# Reading a nanobody interface on a helix-turn-helix protein

The surface our nanobody covers is a patch of helices and neighbouring loops, where charged side chains mingle with hydrophobic ones. It belongs to a helix-turn-helix domain protein from Neisseriales, of which we may be seeing just one domain. Every structure and binding outcome here comes from computation, and none from a laboratory measurement.

Here is the target: MPKRNLLKLSPLPIEARFALEALGERITQARKERRLSQREVAEMLGISKTTYVSIEHGRDSAQIGHYARAVWLLDVPGTFLPVPEDDVLALEKGKP

And here is the starting nanobody: EVQLVESGGGLVQAGGSLRLSCVASGIIVRLRQMAWYRQPPGNERDWVATIKRETLLYADSVKGRFTVSRDNAKNTLYLQMNSLEPEDTATYYCWDFRSQIWGQGTLVTVSS

The predicted pose of the binder on its target:
């Protein structure tokens, strides 16, 4: 059997690790607010549930593109994508 | 209040086509992230497709056969279903991600 190919990257600096974990937690919260399961979101993103769970845990081995798609899909606030304002919300509140 | 009303379901033979409609009020369909779901008899609701802005996402089971579109003037979301199979038999629902409102559903029955 070939040797397991161990990742040789240095551990993330603590601030970077915390940033990823915070991002993962924001993604988790956005999913829960919409009452979506991890399985449903993973299917919408075209990735495995295991890969999606890694994103919610802020793992540095998950592809940056998967993080970006999750943030986009769920309109996650406080990230690198702006959350669009919904004109229907304004109409529902009676604004002109 | 948000209301979603699905229609266009019915009985169709395998290989046939059907177009479902979801007429919305209380939201502007063009501005919303919306989805189609389906619930086969005796089973849980399954995701079918999502539309967000100009991006369309489809479940693997329907890719190439189903198409989501909108008519902004009628505030209506559509699901065009082609090459229907008996496994597509289900009650179909539209769903608004933000309000989390479901319609009452429209039944599609595909016979062999």
């Amino acid at each position: 059997m070939p040797k397991r190919n161990l990742l040789k990257l240095s551990p993330l600096p603590i601030e970077a690790r915390f940033a990823l974990e915070a991002l993962g937690e924001r993604i988790t919260q956005a999913r829960k607010e919409r009452r979506l399961s991890q399985r449903e979101v993973a299917e919408m993103l075209g990735i495995s549930k295991t890969t999606y769970v890694s994103i919610e845990h802020g793992r540095d081995s998950a592809q940056i593109g998967h993080y970006a798609r999750a943030v986009w899909l769920l309109d996650v606030p406080g990230t690198f994508l702006p959350v669009p304002e919904d004109d229907v919300l304004a109409l529902e509140k009676g604004k002109p | 209040e948000v209301q979603l009303v699905e229609s266009g379901g019915g009985l169709v033979q395998a290989g046939g086509s059907l177009r479902l409609s979801c007429v919305a009020s209380g939201i502007i369909v063009r501005l919303r992230q919306m989805a189609w779901y389906r619930q086969p008899p005796g089973n849980e609701r399954d995701w079918v497709a999502t539309i967000k802005r100009e991006t369309l996402l489809y479940a693997d089971s329907v890719k190439g056969r189903f198409t989501v579109s909108r008519d902004n003037a009628k505030n209506t979301l559509y699901l065009q279903m082609n090459s229907l199979e008996p496994e597509d038999t289900a009650t179909y629902y539209c769903w608004d991600f933000r309000s989390q409102i479901w319609g009452q559903g429209t039944l599609v029955t595909v016979s062999s």

We number residues sequentially along each chain, without any antibody numbering scheme. Each mutant is made from the best design so far, the incumbent, and compared with it.

## 1. K52R

We begin with K52R, and predicted binding worsens sharply. The binder's Lys52, in CDR2, does several jobs on the target: it lies against Trp72, hydrogen-bonds to that residue's backbone and forms a salt bridge with Asp75. With arginine, the complex cannot be placed reliably. The charge is unchanged, so perhaps the broad guanidinium group fits poorly where lysine's compact tip sits.

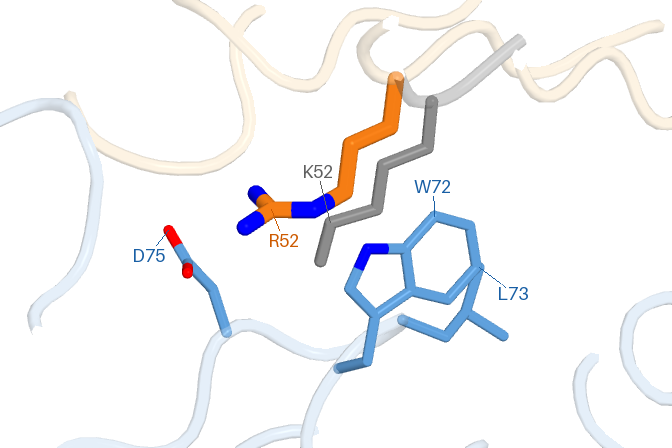
K52R beside target Trp72, Leu73 and Asp75, with the old side chain gray, the new one orange and target residues blue. Each close-up shows one of several predicted models, with close polar atoms joined by dashes; the discussion ignores those that don't recur across predictions.

## 2. T50K

T50K yields a binder expected to grip the target far less firmly than the incumbent. Thr50, also in CDR2, only grazes the target's Met44, and the mutant has no dependable binding mode. A long, charged side chain is plausibly unwelcome beside that greasy methionine.

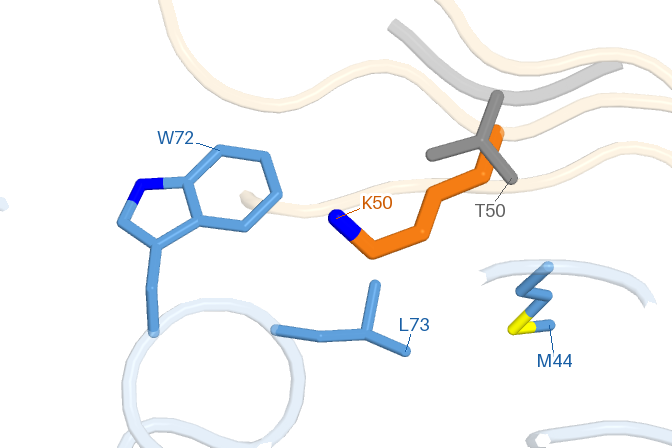
T50K with target Met44, Trp72 and Leu73.

## 3. I28M+K52R

Our calculations indicate that I28M+K52R strongly disfavors complex formation. Ile28, in CDR1, rests against the target's Leu91, but we cannot say what methionine does there, because the arrangement is again uncertain. K52R is damaging enough alone, and I28M does not rescue it.

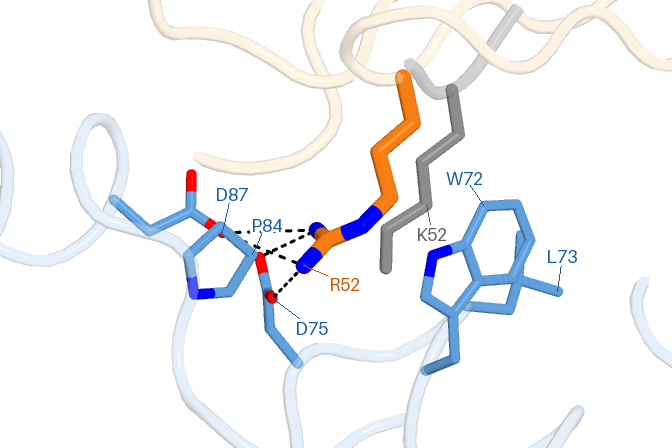
The K52R substitution with target Trp72, Leu73, Asp75, Pro84 and Asp87.

## 4. W95K

Next comes W95K, and predicted binding holds. The binder's Trp95, in CDR3, leans on the target's Leu36, whereas lysine only brushes Leu36 and Arg34. The binder's Gln100 also loses its hydrogen bond to the backbone of target Glu33. Apparently neither contact is essential. A tie earns no promotion, so the starting design stays.

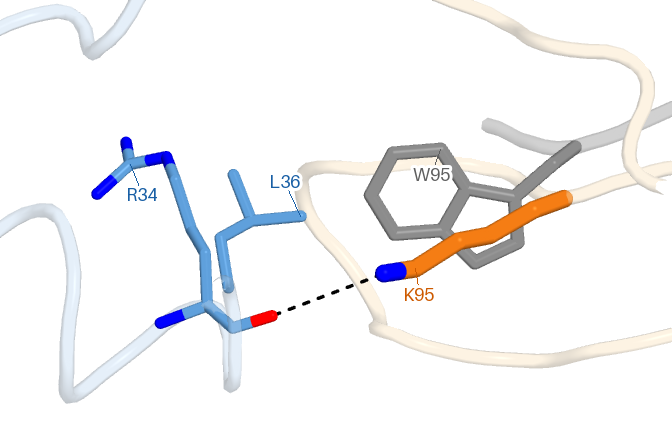
W95K with target Arg34 and Leu36.

## 5. K52I

K52I gives a much weaker predicted grip than the incumbent's, and no trustworthy placement. Isoleucine's side chain can supply neither the hydrogen bond to the target's Trp72 backbone nor the salt bridge to its Asp75. Hydrophobic contact alone seems a poor replacement.

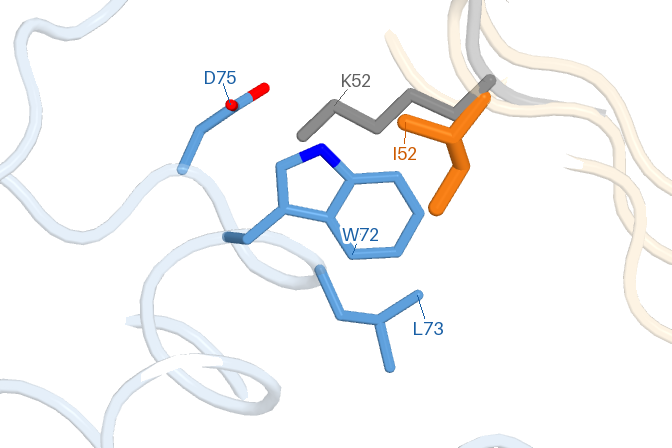
K52I, laid onto the earlier design's pose, with target Trp72, Leu73 and Asp75.

## 6. L57S

By our calculations, L57S weighs heavily against the complex. Leu57, in CDR2, presses against the target's Trp72, and with serine the binder finds no convincing position. A small hydroxyl side chain probably leaves that large ring poorly covered.

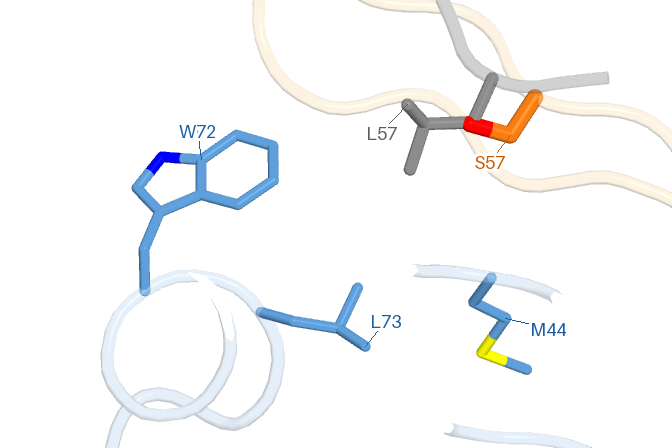
L57S with target Met44, Trp72 and Leu73.

## 7. K52L

With K52L, predicted binding falls steeply, and the docking is unresolved. Leucine, like isoleucine, has nothing to offer the target's Asp75 or the Trp72 backbone. Put these beside arginine, and the inference is that this site needs both lysine's charge and its shape.

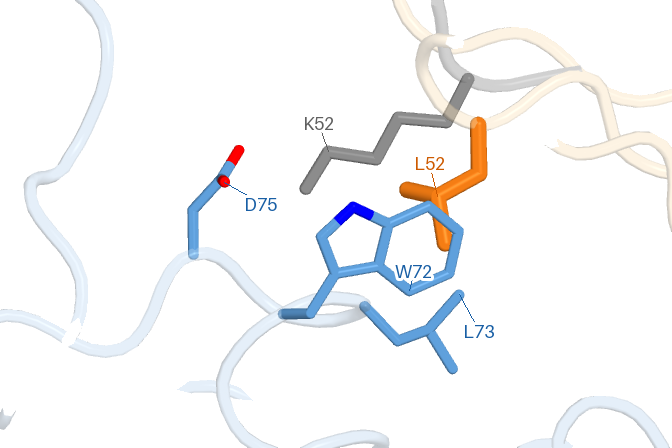
K52L, laid onto the earlier design's pose, with target Trp72, Leu73 and Asp75.

## 8. T50I

T50I yields a binder modelled to grip about as firmly as the incumbent. Isoleucine turns threonine's glancing touch on target Met44 into real packing. In the binder's framework, Asp46 gains a salt bridge to target Arg39 but approaches the like-charged Glu40, and Trp47 gains a hydrogen bond to target Glu43.

Meanwhile, the binder's Trp95 and Phe97 let go of target Leu36 and Met44, respectively. Gains and losses may simply cancel, and we keep threonine.

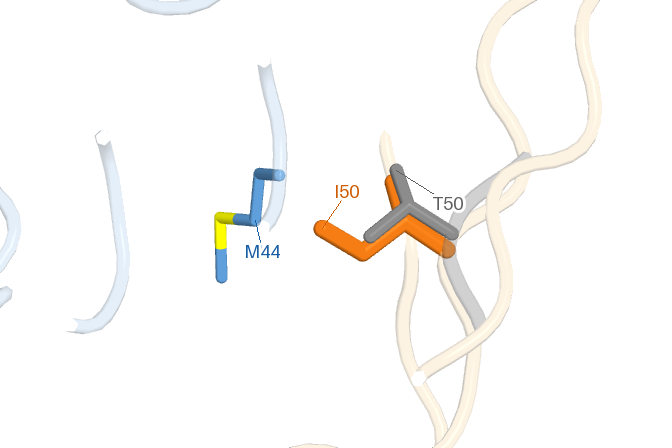
T50I with target Met44.

## 9. R32K+K52I

The calculations put R32K+K52I at a severe disadvantage in forming the complex. Arg32, in CDR1, pairs with the target's Asp86, and lysine could in principle do likewise. But the mutant has no reliable geometry, and K52I alone does comparable harm, so R32K cannot be judged.

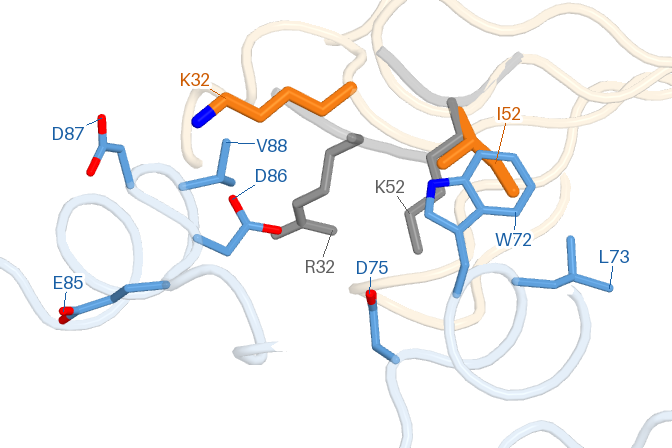
R32K+K52I, laid onto the earlier design's pose, with target Trp72, Leu73, Asp75 and Glu85 through Val88.

## 10. R53G+R98E

Now consider R53G+R98E: predicted binding is essentially unchanged. Arg53, in CDR2, skims the target's Trp72 and Pro84, while Arg98, in CDR3, makes a salt bridge with its Asp86. Neither replacement keeps a lasting contact, and the binder shifts position. We might expect a charge reversal near an aspartate to hurt, and the contacts do not explain this tolerance. The incumbent remains.

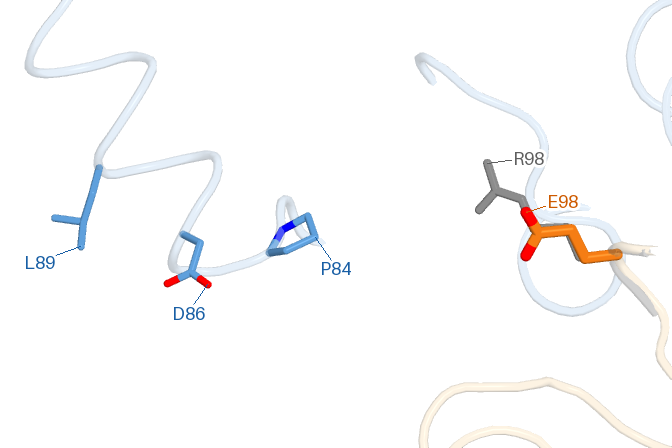
The R98E substitution with target Pro84, Asp86 and Leu89.

## 11. R53G

R53G alone leaves the expected grip about level with the incumbent's. The light contacts with target Trp72 and Pro84 disappear, and the binder's Phe97 comes away from target Leu36. In this design, Arg53 seems to contribute little, though removing it earns nothing.

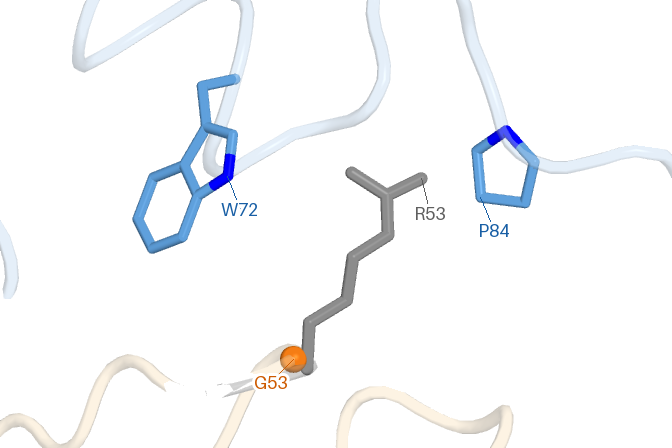
R53G with target Trp72 and Pro84.

## 12. L57P+R98Y

We calculate that L57P+R98Y greatly disfavors the complex, whose geometry becomes uncertain. Proline replaces the leucine on target Trp72 and may distort the binder's backbone, while tyrosine cannot form a salt bridge with target Asp86. The earlier mutants make position 57 the likelier cause, but neither substitution is tested alone.

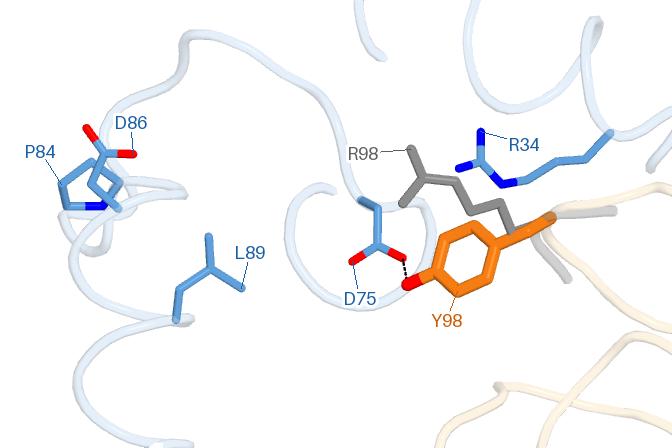
The R98Y substitution with target Arg34, Asp75, Pro84, Asp86 and Leu89.

## 13. R32H+L56P

For R32H+L56P, predicted binding worsens, and no clear binding mode emerges. Histidine is shorter than arginine and mostly neutral, a poor partner for the target's Asp86. The binder's Leu56 has no consistent target contact, but a proline there could disturb CDR2. Either might be responsible.

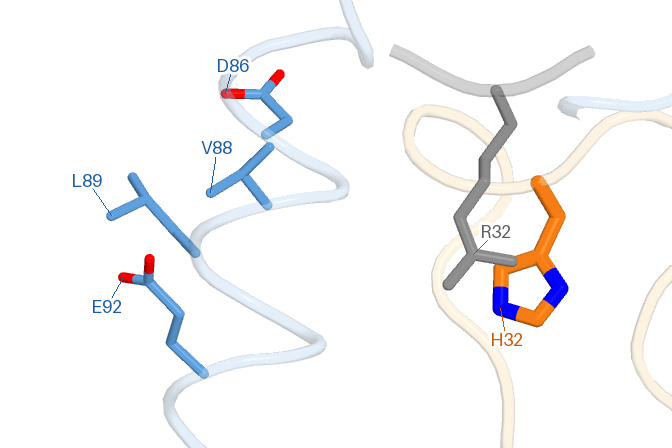
The R32H substitution with target Asp86, Val88, Leu89 and Glu92.

## 14. F97M

F97M yields a binder predicted to grip more firmly than the incumbent. Phe97, in CDR3, sits against the target's Leu36 and Met44, whereas methionine settles against its Arg34, Leu74 and Asp75. A flexible chain may reach a spot that the rigid ring cannot.

The gain comes even though the binder's Tyr37 loses its hydrogen bond to target Glu40 and Trp95 leaves target Leu36. This mutant becomes the incumbent.

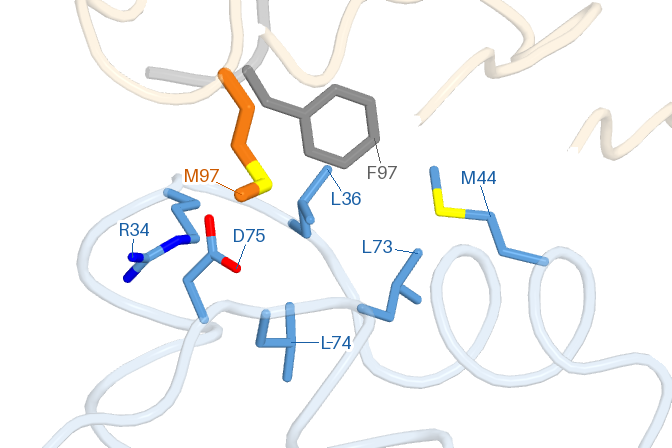
F97M with target Arg34, Leu36, Met44, Leu73, Leu74 and Asp75.

## 15. R30L+R32H

Our calculations show R30L+R32H disfavoring complex formation. In the new incumbent's CDR1, Arg30 lies near the like-charged target Lys95, and Arg32 pairs with target Asp87. Leucine removes the repulsion but makes no stable contact, while histidine trades the salt bridge for packing and a hydrogen bond with target Glu92.

The binder's Ile28 leaves target Asp87 and Leu91 for a backbone hydrogen bond with Glu92, and its Leu31 and Arg98 meet target Val88. These new contacts apparently fail to repay the losses. Both mutants carrying R32H fare worse, though neither isolates it.

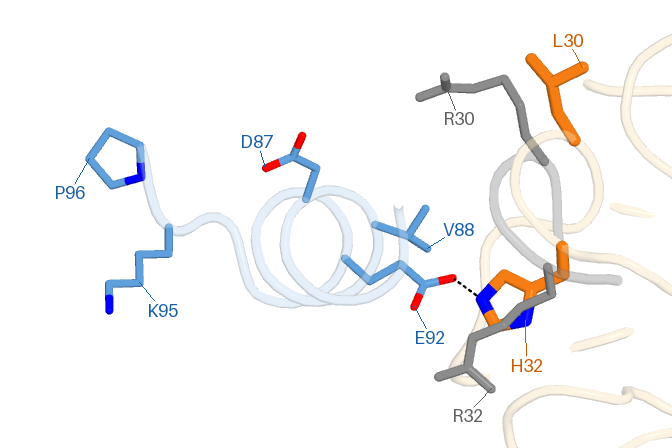
R30L+R32H with target Asp87, Val88, Glu92, Lys95 and Pro96.

## 16. A59R

We turn to A59R, and predicted binding improves. Ala59, in CDR2, scarcely reaches the target's Glu43. Arginine lies along that glutamate and forms a salt bridge with it, so length and complementary charge probably explain the gain. We carry A59R forward alongside F97M.

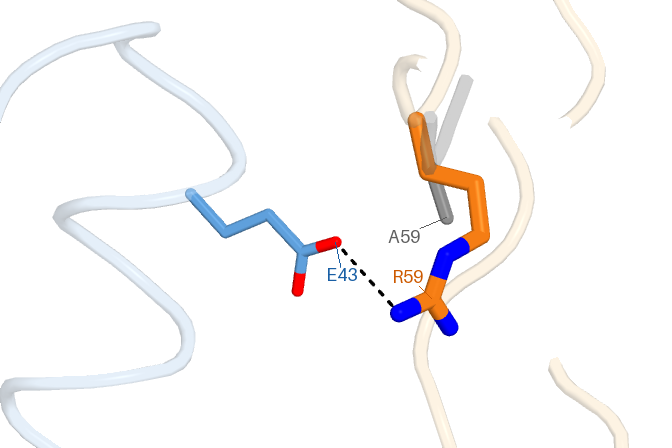
A59R with target Glu43.

## 17. I28N+L57F

I28N+L57F produces a far looser expected grip than the incumbent's, with no credible placement. The binder's Ile28 now hydrogen-bonds to target Asp87 through its backbone, which asparagine could also do. Phenylalanine is hydrophobic like Leu57 but may be too bulky against target Trp72. We cannot separate the two effects, although every mutant that replaces Leu57 fares badly.

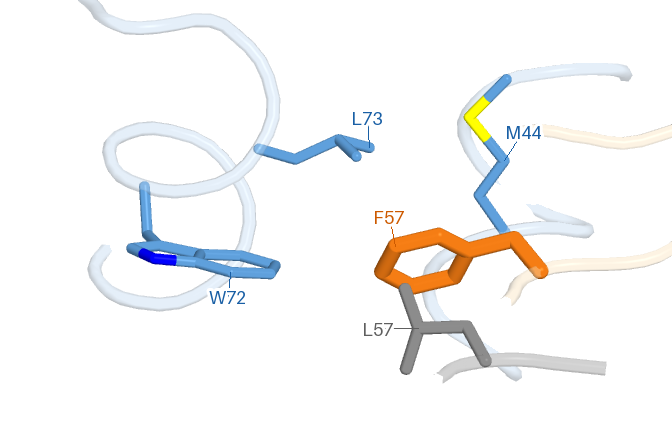
The L57F substitution with target Met44, Trp72 and Leu73.

## 18. I27N+S99T

The calculations indicate that I27N+S99T favors complex formation. Ile27, in CDR1, just brushes target Asp87, and asparagine makes no persistent contact. Neither serine nor threonine at CDR3 position 99 engages the target.

The changes appear elsewhere. The binder's Arg30 comes to rest on target Asp86, and its Gln33 exchanges a hydrogen bond to the target's Leu73 backbone for bonds to Asp75 and Asp87. The binder's Ile28 loses its bond to Asp87, and Met97 its contact with Asp75. The benefit may come indirectly, through loop shape, and we cannot assign it to either substitution. Both enter the incumbent.

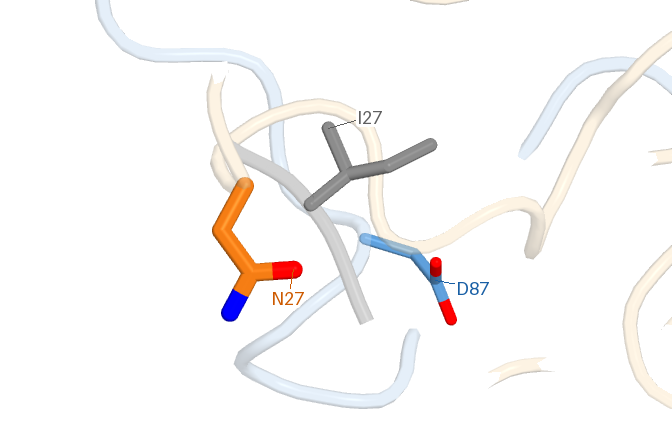
The I27N substitution with target Asp87.

## 19. R53K

With R53K, predicted binding declines. In this incumbent, Arg53 forms salt bridges with target Asp75 and Asp87 and nestles against Pro84 and Asp87. Lysine keeps only a faint touch on Pro84. The binder's Arg30 and Arg98 also lose their contacts with target Asp86, and Gln33 its bond to Asp87.

Arginine's broad head probably spans the aspartates as lysine cannot. Recall that glycine is tolerated here in the starting design, where those bridges are absent: a residue's value seems to depend on its surroundings.

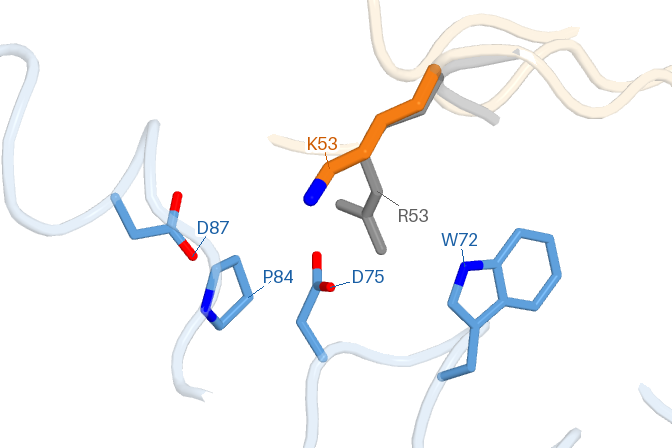
R53K with target Trp72, Asp75, Pro84 and Asp87.

## What this target wants

The best design is I27N+A59R+F97M+S99T. Its predicted binding is far better than the start's, although the modelled interface is only moderately certain.

Here is its sequence: EVQLVESGGGLVQAGGSLRLSCVASGNIVRLRQMAWYRQPPGNERDWVATIKRETLLYRDSVKGRFTVSRDNAKNTLYLQMNSLEPEDTATYYCWDMRTQIWGQGTLVTVSS

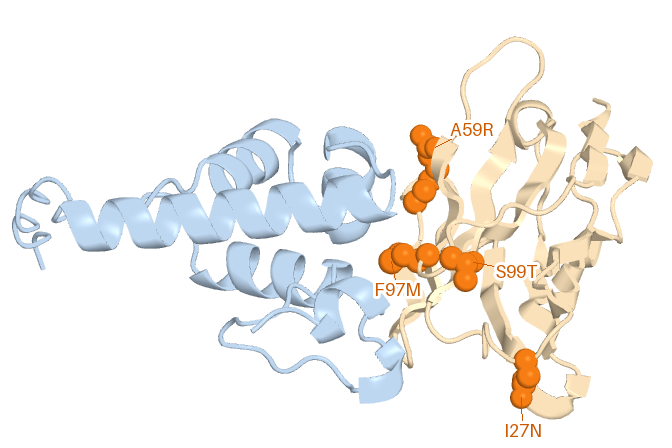
The whole final complex, with the target pale blue, the binder pale orange and side chains that differ from the start as orange spheres.

The predictions favor, above all, a close fit around the target's Trp72. That means keeping the binder's Lys52, which now hydrogen-bonds to the target's Leu73 backbone and pairs with Asp75, and its Leu57, which covers target Trp72 and Met44.

They also favor long, positive side chains facing the target's acids: binder Arg59 at Glu43, Arg53 at Asp75 and Asp87, Arg30 at Asp86 and Arg32 at Asp87. The evidence is most direct for Arg59 and Arg53. At binder position 97, they prefer flexible methionine, lying against target Arg34, to phenylalanine, and they favor Asn27 and Thr99 as a pair.

The binder's Gln33, Tyr37, Trp47, Thr55 and Gln100 add hydrogen bonds and packing, but their alternatives are untested. Its positions 95 and 98 look more forgiving, at least in the starting design.

The predictions argue against replacing Lys52 or Leu57, putting lysine at binder position 50, or assuming that lysine and arginine are interchangeable. On this surface, shape appears to matter along with charge.